# Fitting a minibinder to a DUF982 protein

A phenylalanine sits in a loop on the DUF982 domain-containing protein from an unclassified Mesorhizobium, an aromatic ring at the edge of a mostly helical site. This run tested replacements in an 81-residue, three-helix minibinder aimed at that surface. All structures and binding outcomes here were computed, not measured.

Target sequence: MDHAHAISLVTMARHAWLNGFPITADVYMRQALRCANRLRDGRYKRQIFVIRNKMRPRVAAALSPSPVGV

Starting binder: NLLKRAKSIANKARELMEGVDDDSEEGEEMMAYMLELANILEKIFKVKGDPKKVEKLLKEQEAVLAKIREVRKKVEAKENQ

Structure prediction before any mutation:
Amino acid sequence: MDHAHAISLVTMARHAWLNGFPITADVYMRQALRCANRLRDGRYKRQIFVIRNKMRPRVAAALSPSPVGV
Amino acid sequence: NLLKRAKSIANKARELMEGVDDDSEEGEEMMAYMLELANILEKIFKVKGDPKKVEKLLKEQEAVLAKIREVRKKVEAKENQ
């Protein structure tokens, strides 16, 4: 596992997010976080964590069992 | 409600992944299936006005959920050894 692979996963997450697939995007980010952990790159791990936290409200809304907004 | 059912399937998959080490073989396998499931769910969101397309995608979701359940059983079997 190398940094190029982790960057590719983040790139795929961004594309999924922009295409309206936030749940798919979050799974890509979870895979990227796993790669960052294996690389022991604490700075990159933190960057991924920050991005995932920003994504969390939209991911949670998409998975909510309540259709309140609809 | 078909959309509610699709979300329920995705939430069940997330529950099945609880406590599984993402760095394990099983964690890696489950994340690959979860990616597949998430993609299907979000296709359902895109075609939610067409019940026939939604029903087909729901069947695909159920198949992927069954695979996640299989991986979960492997995890539980290893925990008992």

Initially, the binder's second helix ran along the target's Phe21, Ile23, Thr24, Val27 and Tyr28. Its first helix met the target around Leu63, while its Asp22, Asp23 and Glu28 paired with target arginines. Each variant was built on the reference, the best design so far, beginning with this one.

## Lys7→Ile/Glu42→Lys/Phe45→Glu

These replacements were predicted to make the interface much weaker. The binder's Lys7 had hydrogen-bonded to the target's Ser64 backbone, Glu42 to Ile23 and Thr24, and Phe45 had grazed Ile23. The variant had no reliable pose, leaving the cause unclear.

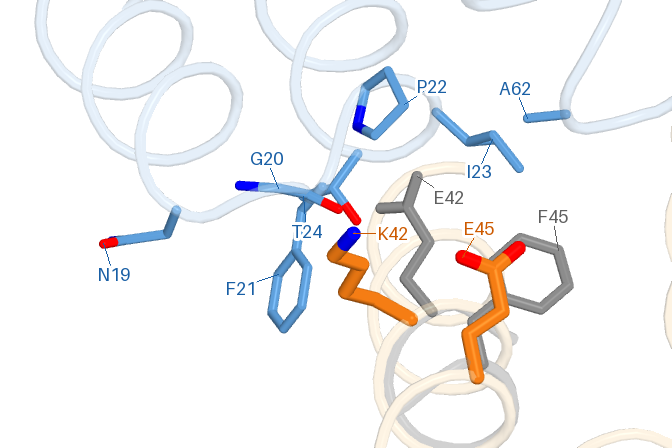
Glu42→Lys/Phe45→Glu overlaid on the earlier pose near the target's Phe21, Ile23 and Thr24, with old side chains gray, new ones orange and target residues blue. Only one of the repeated predictions is pictured each time, with dashes for its possible hydrogen bonds; the discussion ignores those that don't recur across predictions.

## Lys7→Thr/Ala38→Leu/Asn39→Val

Against the reference, this variant likely lost heavily on binding. In helix 2, Ala38 had nestled against the target's Ile23 and Thr24, with Asn39 brushing Thr24. Leucine may have crowded that spot, but no dependable placement emerged.

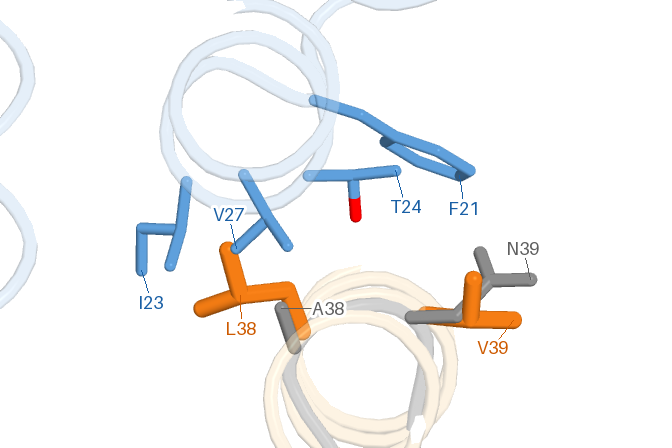
Ala38→Leu/Asn39→Val overlaid on the earlier pose beside the target's Ile23 and Thr24.

## Leu41→Phe/Glu42→Met/Phe45→Asn

The binder was expected to hold on more loosely than the reference. All three helix 2 positions had touched the target's Ile23. Now the binder docked elsewhere, with Phe41 and Met42 against the target's Tyr44 and Asn45 hydrogen-bonded to its Asp41.

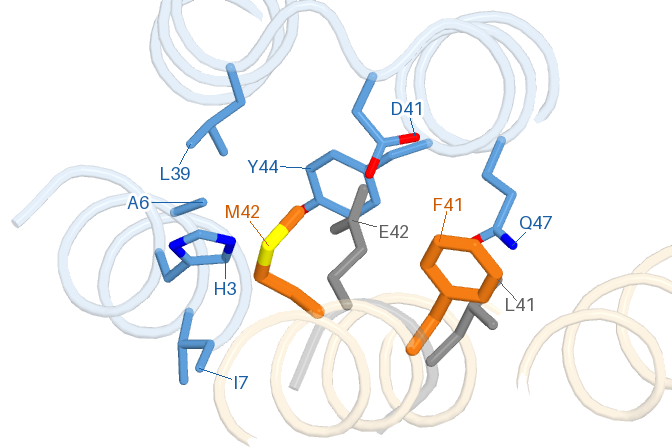
Glu42→Met/Leu41→Phe near the target's Ile7, Tyr44 and Gln47, with the old binder superimposed on the new pose.

## Lys4→Trp/Glu42→Tyr

This pair greatly weakened predicted binding. Helix 1's Lys4 had only skimmed the target's Pro65, whereas Glu42 had made several hydrogen bonds. The two rings may have been too bulky, though no trustworthy pose was available to show it.

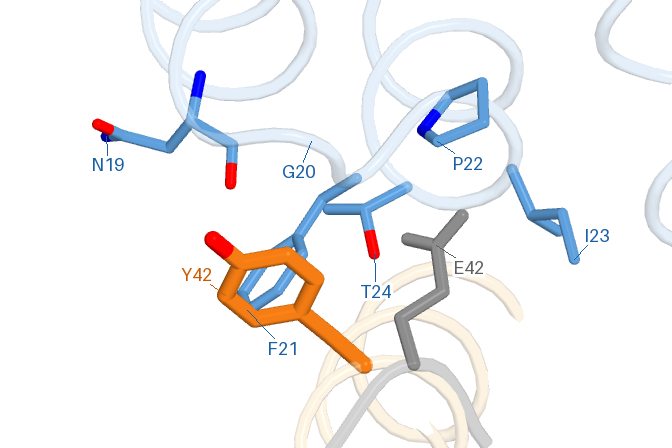
Glu42→Tyr overlaid on the earlier pose near the target's Phe21, Ile23 and Thr24.

## Lys4→Leu/Ala10→Leu

This variant's computed binding underperformed the reference. Both helix 1 leucines turned glancing contacts into real packing, Leu4 on the target's Pro65 and Leu10 on its Leu63. Those contacts do not explain the loss.

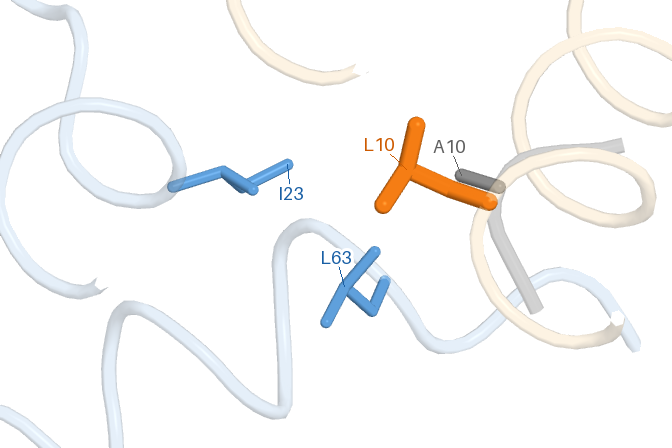
Ala10→Leu beside the target's Ile23 and Leu63.

## Lys4→Arg/Met31→Leu/Glu42→Ala

The modelled complex seemed far more tightly bound, and this variant became the reference. Arg4 lay against the target's Pro65 and Pro67. In helix 2, Leu31 retained the target's Arg30 and Gln31 but let go of Arg34, while Ala42 gave up glutamate's hydrogen bonds and touched only Phe21.

The binder's Met34 also gained the target's Val27. Removing a charge from beside Phe21 and Ile23 may have helped, since burying a carboxylate costs it favorable interactions with water.

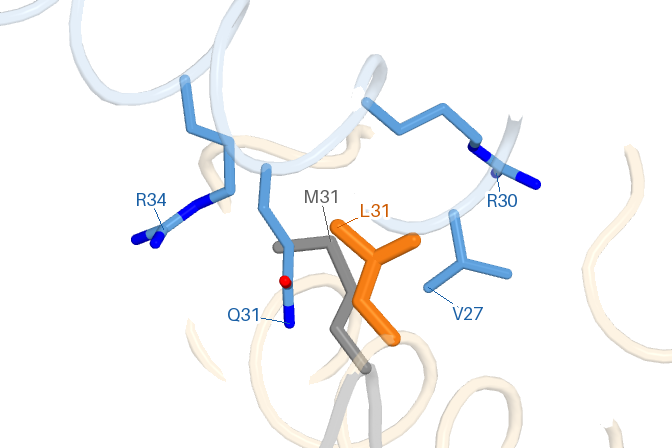
Met31→Leu among the target's Val27, Arg30, Gln31 and Arg34.

## Glu28→Leu/Leu31→Phe

Under these replacements, the predicted interface became much weaker. Leucine could not keep Glu28's salt bridge to the target's Arg34, and Phe31 left Arg30 and Gln31. Both landed on the target's Trp17 in a different pose, suggesting that the original residues helped position helix 2.

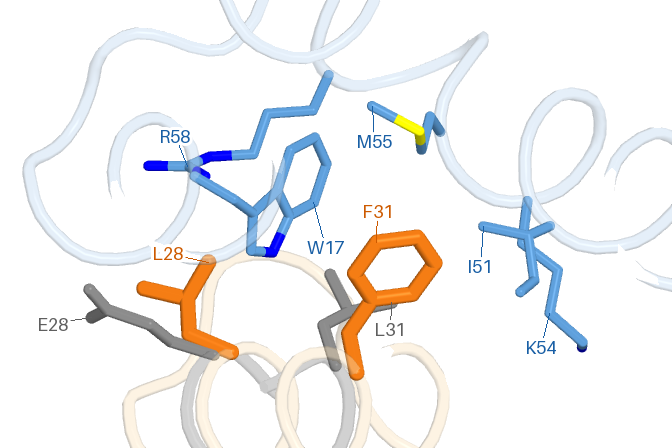
Leu31→Phe/Glu28→Leu near the target's Trp17, Met55 and Arg58, with the old binder superimposed on the new pose.

## Leu31→Met/Ala42→Glu

This double reversion likely lost on binding by a wide margin. Met31 regained the target's Arg34 and Glu42 its hydrogen bonds to Ile23 and Thr24, while the binder's Met34 lost Val27. Arg4 was still present, so the earlier gain apparently depended on position 31, position 42 or both.

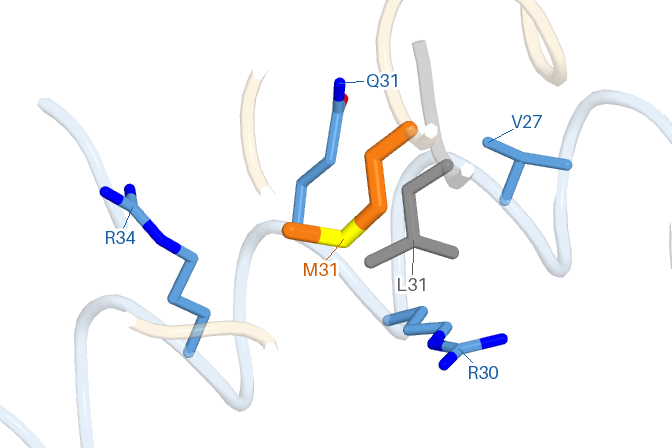
Leu31→Met beside the target's Arg30, Gln31 and Arg34.

## Arg4→Lys/Asn11→Asp/Leu31→Asn

The binder was predicted to grip far more loosely, and it found no convincing pose. Arg4 had rested on the target's Pro65 and Pro67, Asn11 on Leu63, and Leu31 on Arg30 and Gln31. Polar asparagine may be a poor partner for the carbon stems of those last two side chains.

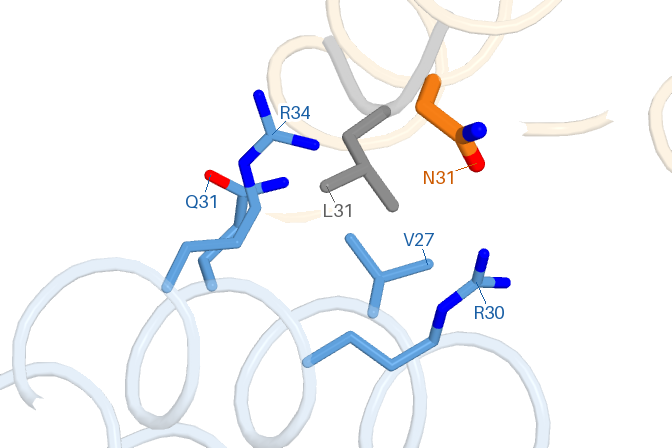
Leu31→Asn with the target's Val27, Arg30, Gln31 and Arg34.

## Lys7→Gln/Asn11→Asp/Ala42→Lys

These replacements sharply weakened computed binding, and the binder shifted. Gln7 traded lysine's backbone hydrogen bonds around the target's Ser64 for Arg43, and Asp11 lost Leu63. Lys42 left the target's Phe21 for a salt bridge with Asp41. The new charges may have suited the old hydrophobic neighbors poorly.

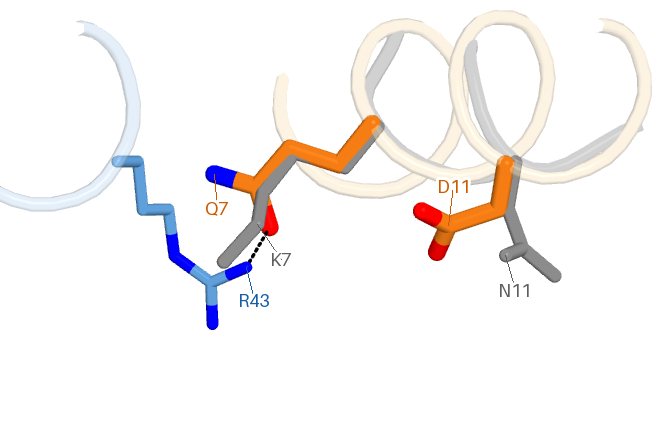
Lys7→Gln/Asn11→Asp near the target's Arg43, with the old binder superimposed on the new pose.

## Lys7→Gly/Asp22→Thr/Ala38→Asn

Predicted binding fell far short of the reference. Glycine removed Lys7's hydrogen-bonding side chain and can destabilize a helix, while threonine removed loop residue Asp22's salt bridge to the target's Arg30. The binder relocated, with Thr22 on the target's Lys54 and Asn38 on Tyr44 instead of Ile23 and Thr24.

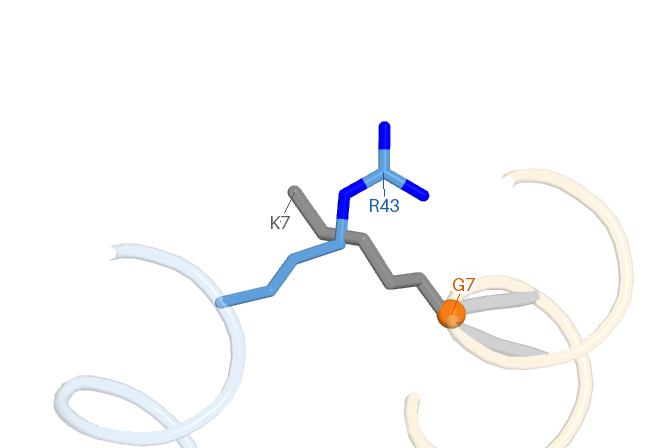
Lys7→Gly near the target's Arg43, with the old binder superimposed on the new pose.

## Asn11→Ala/Arg14→Tyr/Asp23→Asn

The complex seemed more tightly bound in the model, and all three replacements were carried forward. In helix 1, Arg14 had packed only against the target's Leu63. Tyr14 kept that contact, added Val27 and hydrogen-bonded to Asp26. Ala11 stayed on the target's Leu63, and the loop's Asn23 kept Asn37 but lost a backbone bond to Arg38.

Tyrosine, with a ring for packing and a hydroxyl for the acid, is a plausible source of the gain, though it was never tested alone.

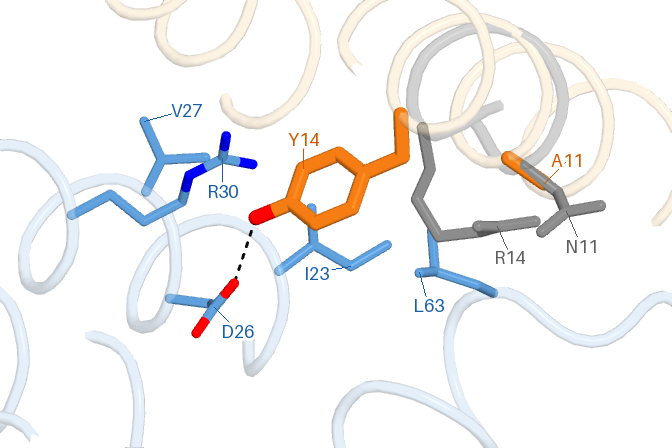
Arg14→Tyr/Asn11→Ala near the target's Asp26, Val27 and Leu63.

## Ser8→Lys/Asn39→Leu/Lys74→Glu

The interface was expected to become much weaker, with no credible pose. Neither Ser8 in helix 1 nor Lys74 in helix 3 had consistently touched the target, and Asn39 had only brushed its Thr24. The contacts offer no explanation.

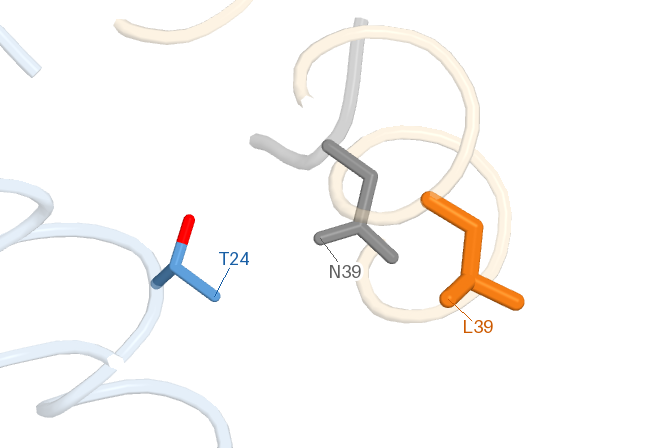
Asn39→Leu beside the target's Thr24.

## Ala38→Thr/Asn39→Gln/Lys46→Met

This variant likely lost badly on binding. As the binder shifted, Thr38 left the target's Ile23 and Thr24, Gln39 made no lasting contact, and Met46 lost lysine's hold on Phe21. Like leucine and asparagine before it, threonine may have been too large for position 38.

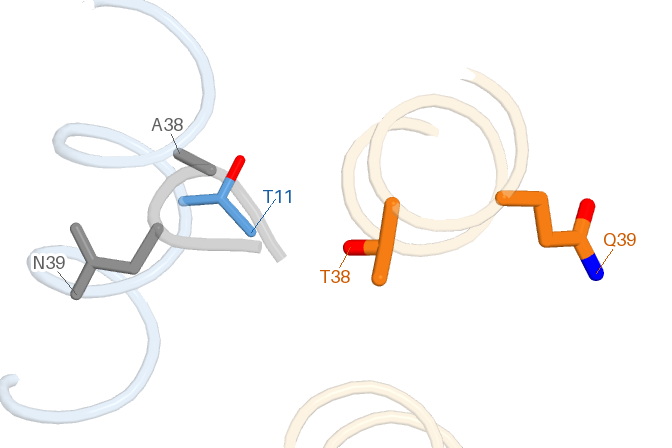
Ala38→Thr/Asn39→Gln near the target's Thr11, with the old binder superimposed on the new pose.

## Leu35→Val/Ala42→Leu

The binder was predicted to hold on more tightly, making this the new reference. Val35 moved from the target's Val27 and Tyr28 to Tyr28 and Gln31. Where Ala42 had met only the target's Phe21, Leu42 also reached His15, Ala16 and Tyr28.

The pose shifted, bringing the binder's Leu3 and Lys7 onto the target's Phe21 and breaking Lys7's bond to Ser64. Shrinking one side chain while enlarging the other may have seated helix 2 better against the two aromatic rings.

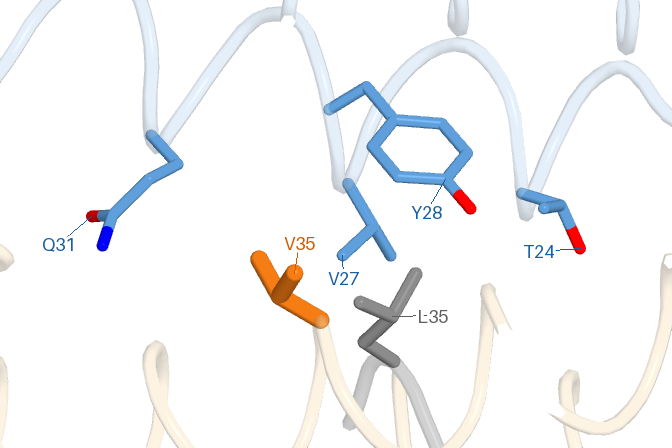
Leu35→Val among the target's Val27, Tyr28 and Gln31.

## Ala10→Leu/Glu28→Gln/Phe45→Leu

These replacements weakened modelled binding. Leu10 still only grazed the target, and Gln28 reduced the salt bridge with its Arg34 to a hydrogen bond. Leu45 kept the target's Phe21 but lost Asn19, while the binder's Leu42 slipped off Phe21. Either the missing charge or the reduced packing could have been responsible.

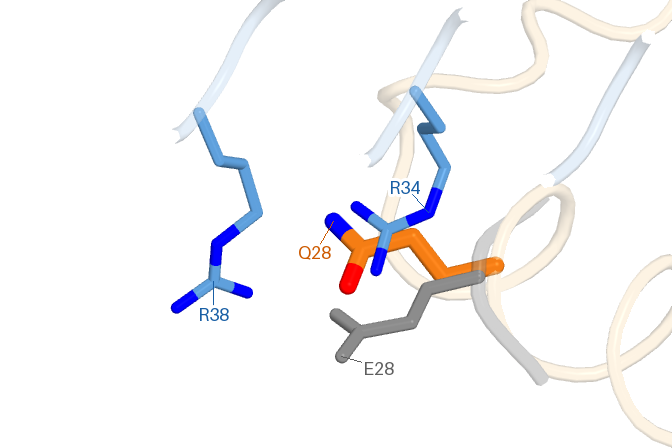
Glu28→Gln near the target's Arg34 and Arg38.

## Met17→Leu/Asp22→Glu/Val35→Thr

Computed binding lagged far behind the reference. Helix 1's Leu17 scarcely reached the target's Arg30, where methionine had packed. Glu22 preserved the Arg30 salt bridge but lost Arg34, and Thr35 swapped packing on the target's Tyr28 and Gln31 for a hydrogen bond to Gln31. The polar contacts apparently did not compensate for the lost fit.

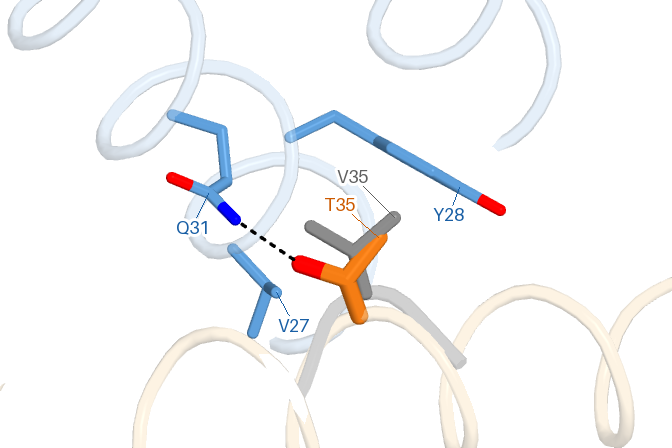
Val35→Thr beside the target's Val27, Tyr28 and Gln31.

## Asn23→Asp/Leu31→Val

The predicted complex seemed much more loosely bound. Asp23, like asparagine, only brushed the target's Arg34 and Asn37. Leu31 had spanned the target's Arg30, Gln31 and Arg34 in this pose, and the shorter valine missed Arg30. Reach may matter, although the earlier methionine, which touched all three, suggests it is not everything.

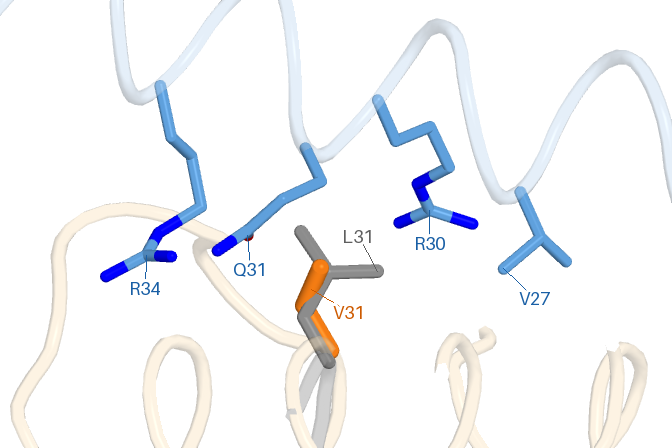
Leu31→Val with the target's Arg30, Gln31 and Arg34.

## What this target wants

The best design was the Leu35→Val/Ala42→Leu variant, predicted to bind far better than the start, with a confidently modelled interface. Altogether it carried Lys4→Arg/Asn11→Ala/Arg14→Tyr/Asp23→Asn/Met31→Leu/Leu35→Val/Glu42→Leu.

Final binder: NLLRRAKSIAAKAYELMEGVDDNSEEGEEMLAYMVELANILLKIFKVKGDPKKVEKLLKEQEAVLAKIREVRKKVEAKENQ

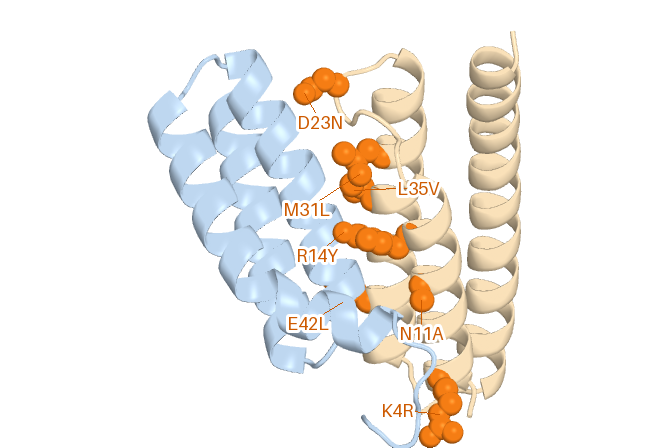
The final complex, with the target pale blue, the binder pale orange and side chains that differ from the start as orange spheres.

The predictions favor a largely hydrophobic face around the target's Phe21 and Tyr28. The binder's Leu3, Lys7, Leu41, Leu42 and Phe45 surrounded the first ring, while Val35, a small Ala38 and Leu42 met the second, with Asn39 supplying hydrogen bonds.

Farther along, they favor tyrosine at binder position 14 for the target's Asp26 and Val27, and Met17 and Leu31 against its Arg30. The binder's acidic Asp22 and Glu28 paired with the target's Arg30 and Arg34, respectively.

The predictions argue against a charge at binder position 42, anything larger than alanine at 38, and removing either acid. Every replacement came with others, so these preferences remain inferences. Extra contacts or hydrogen bonds alone did not guarantee better predicted binding.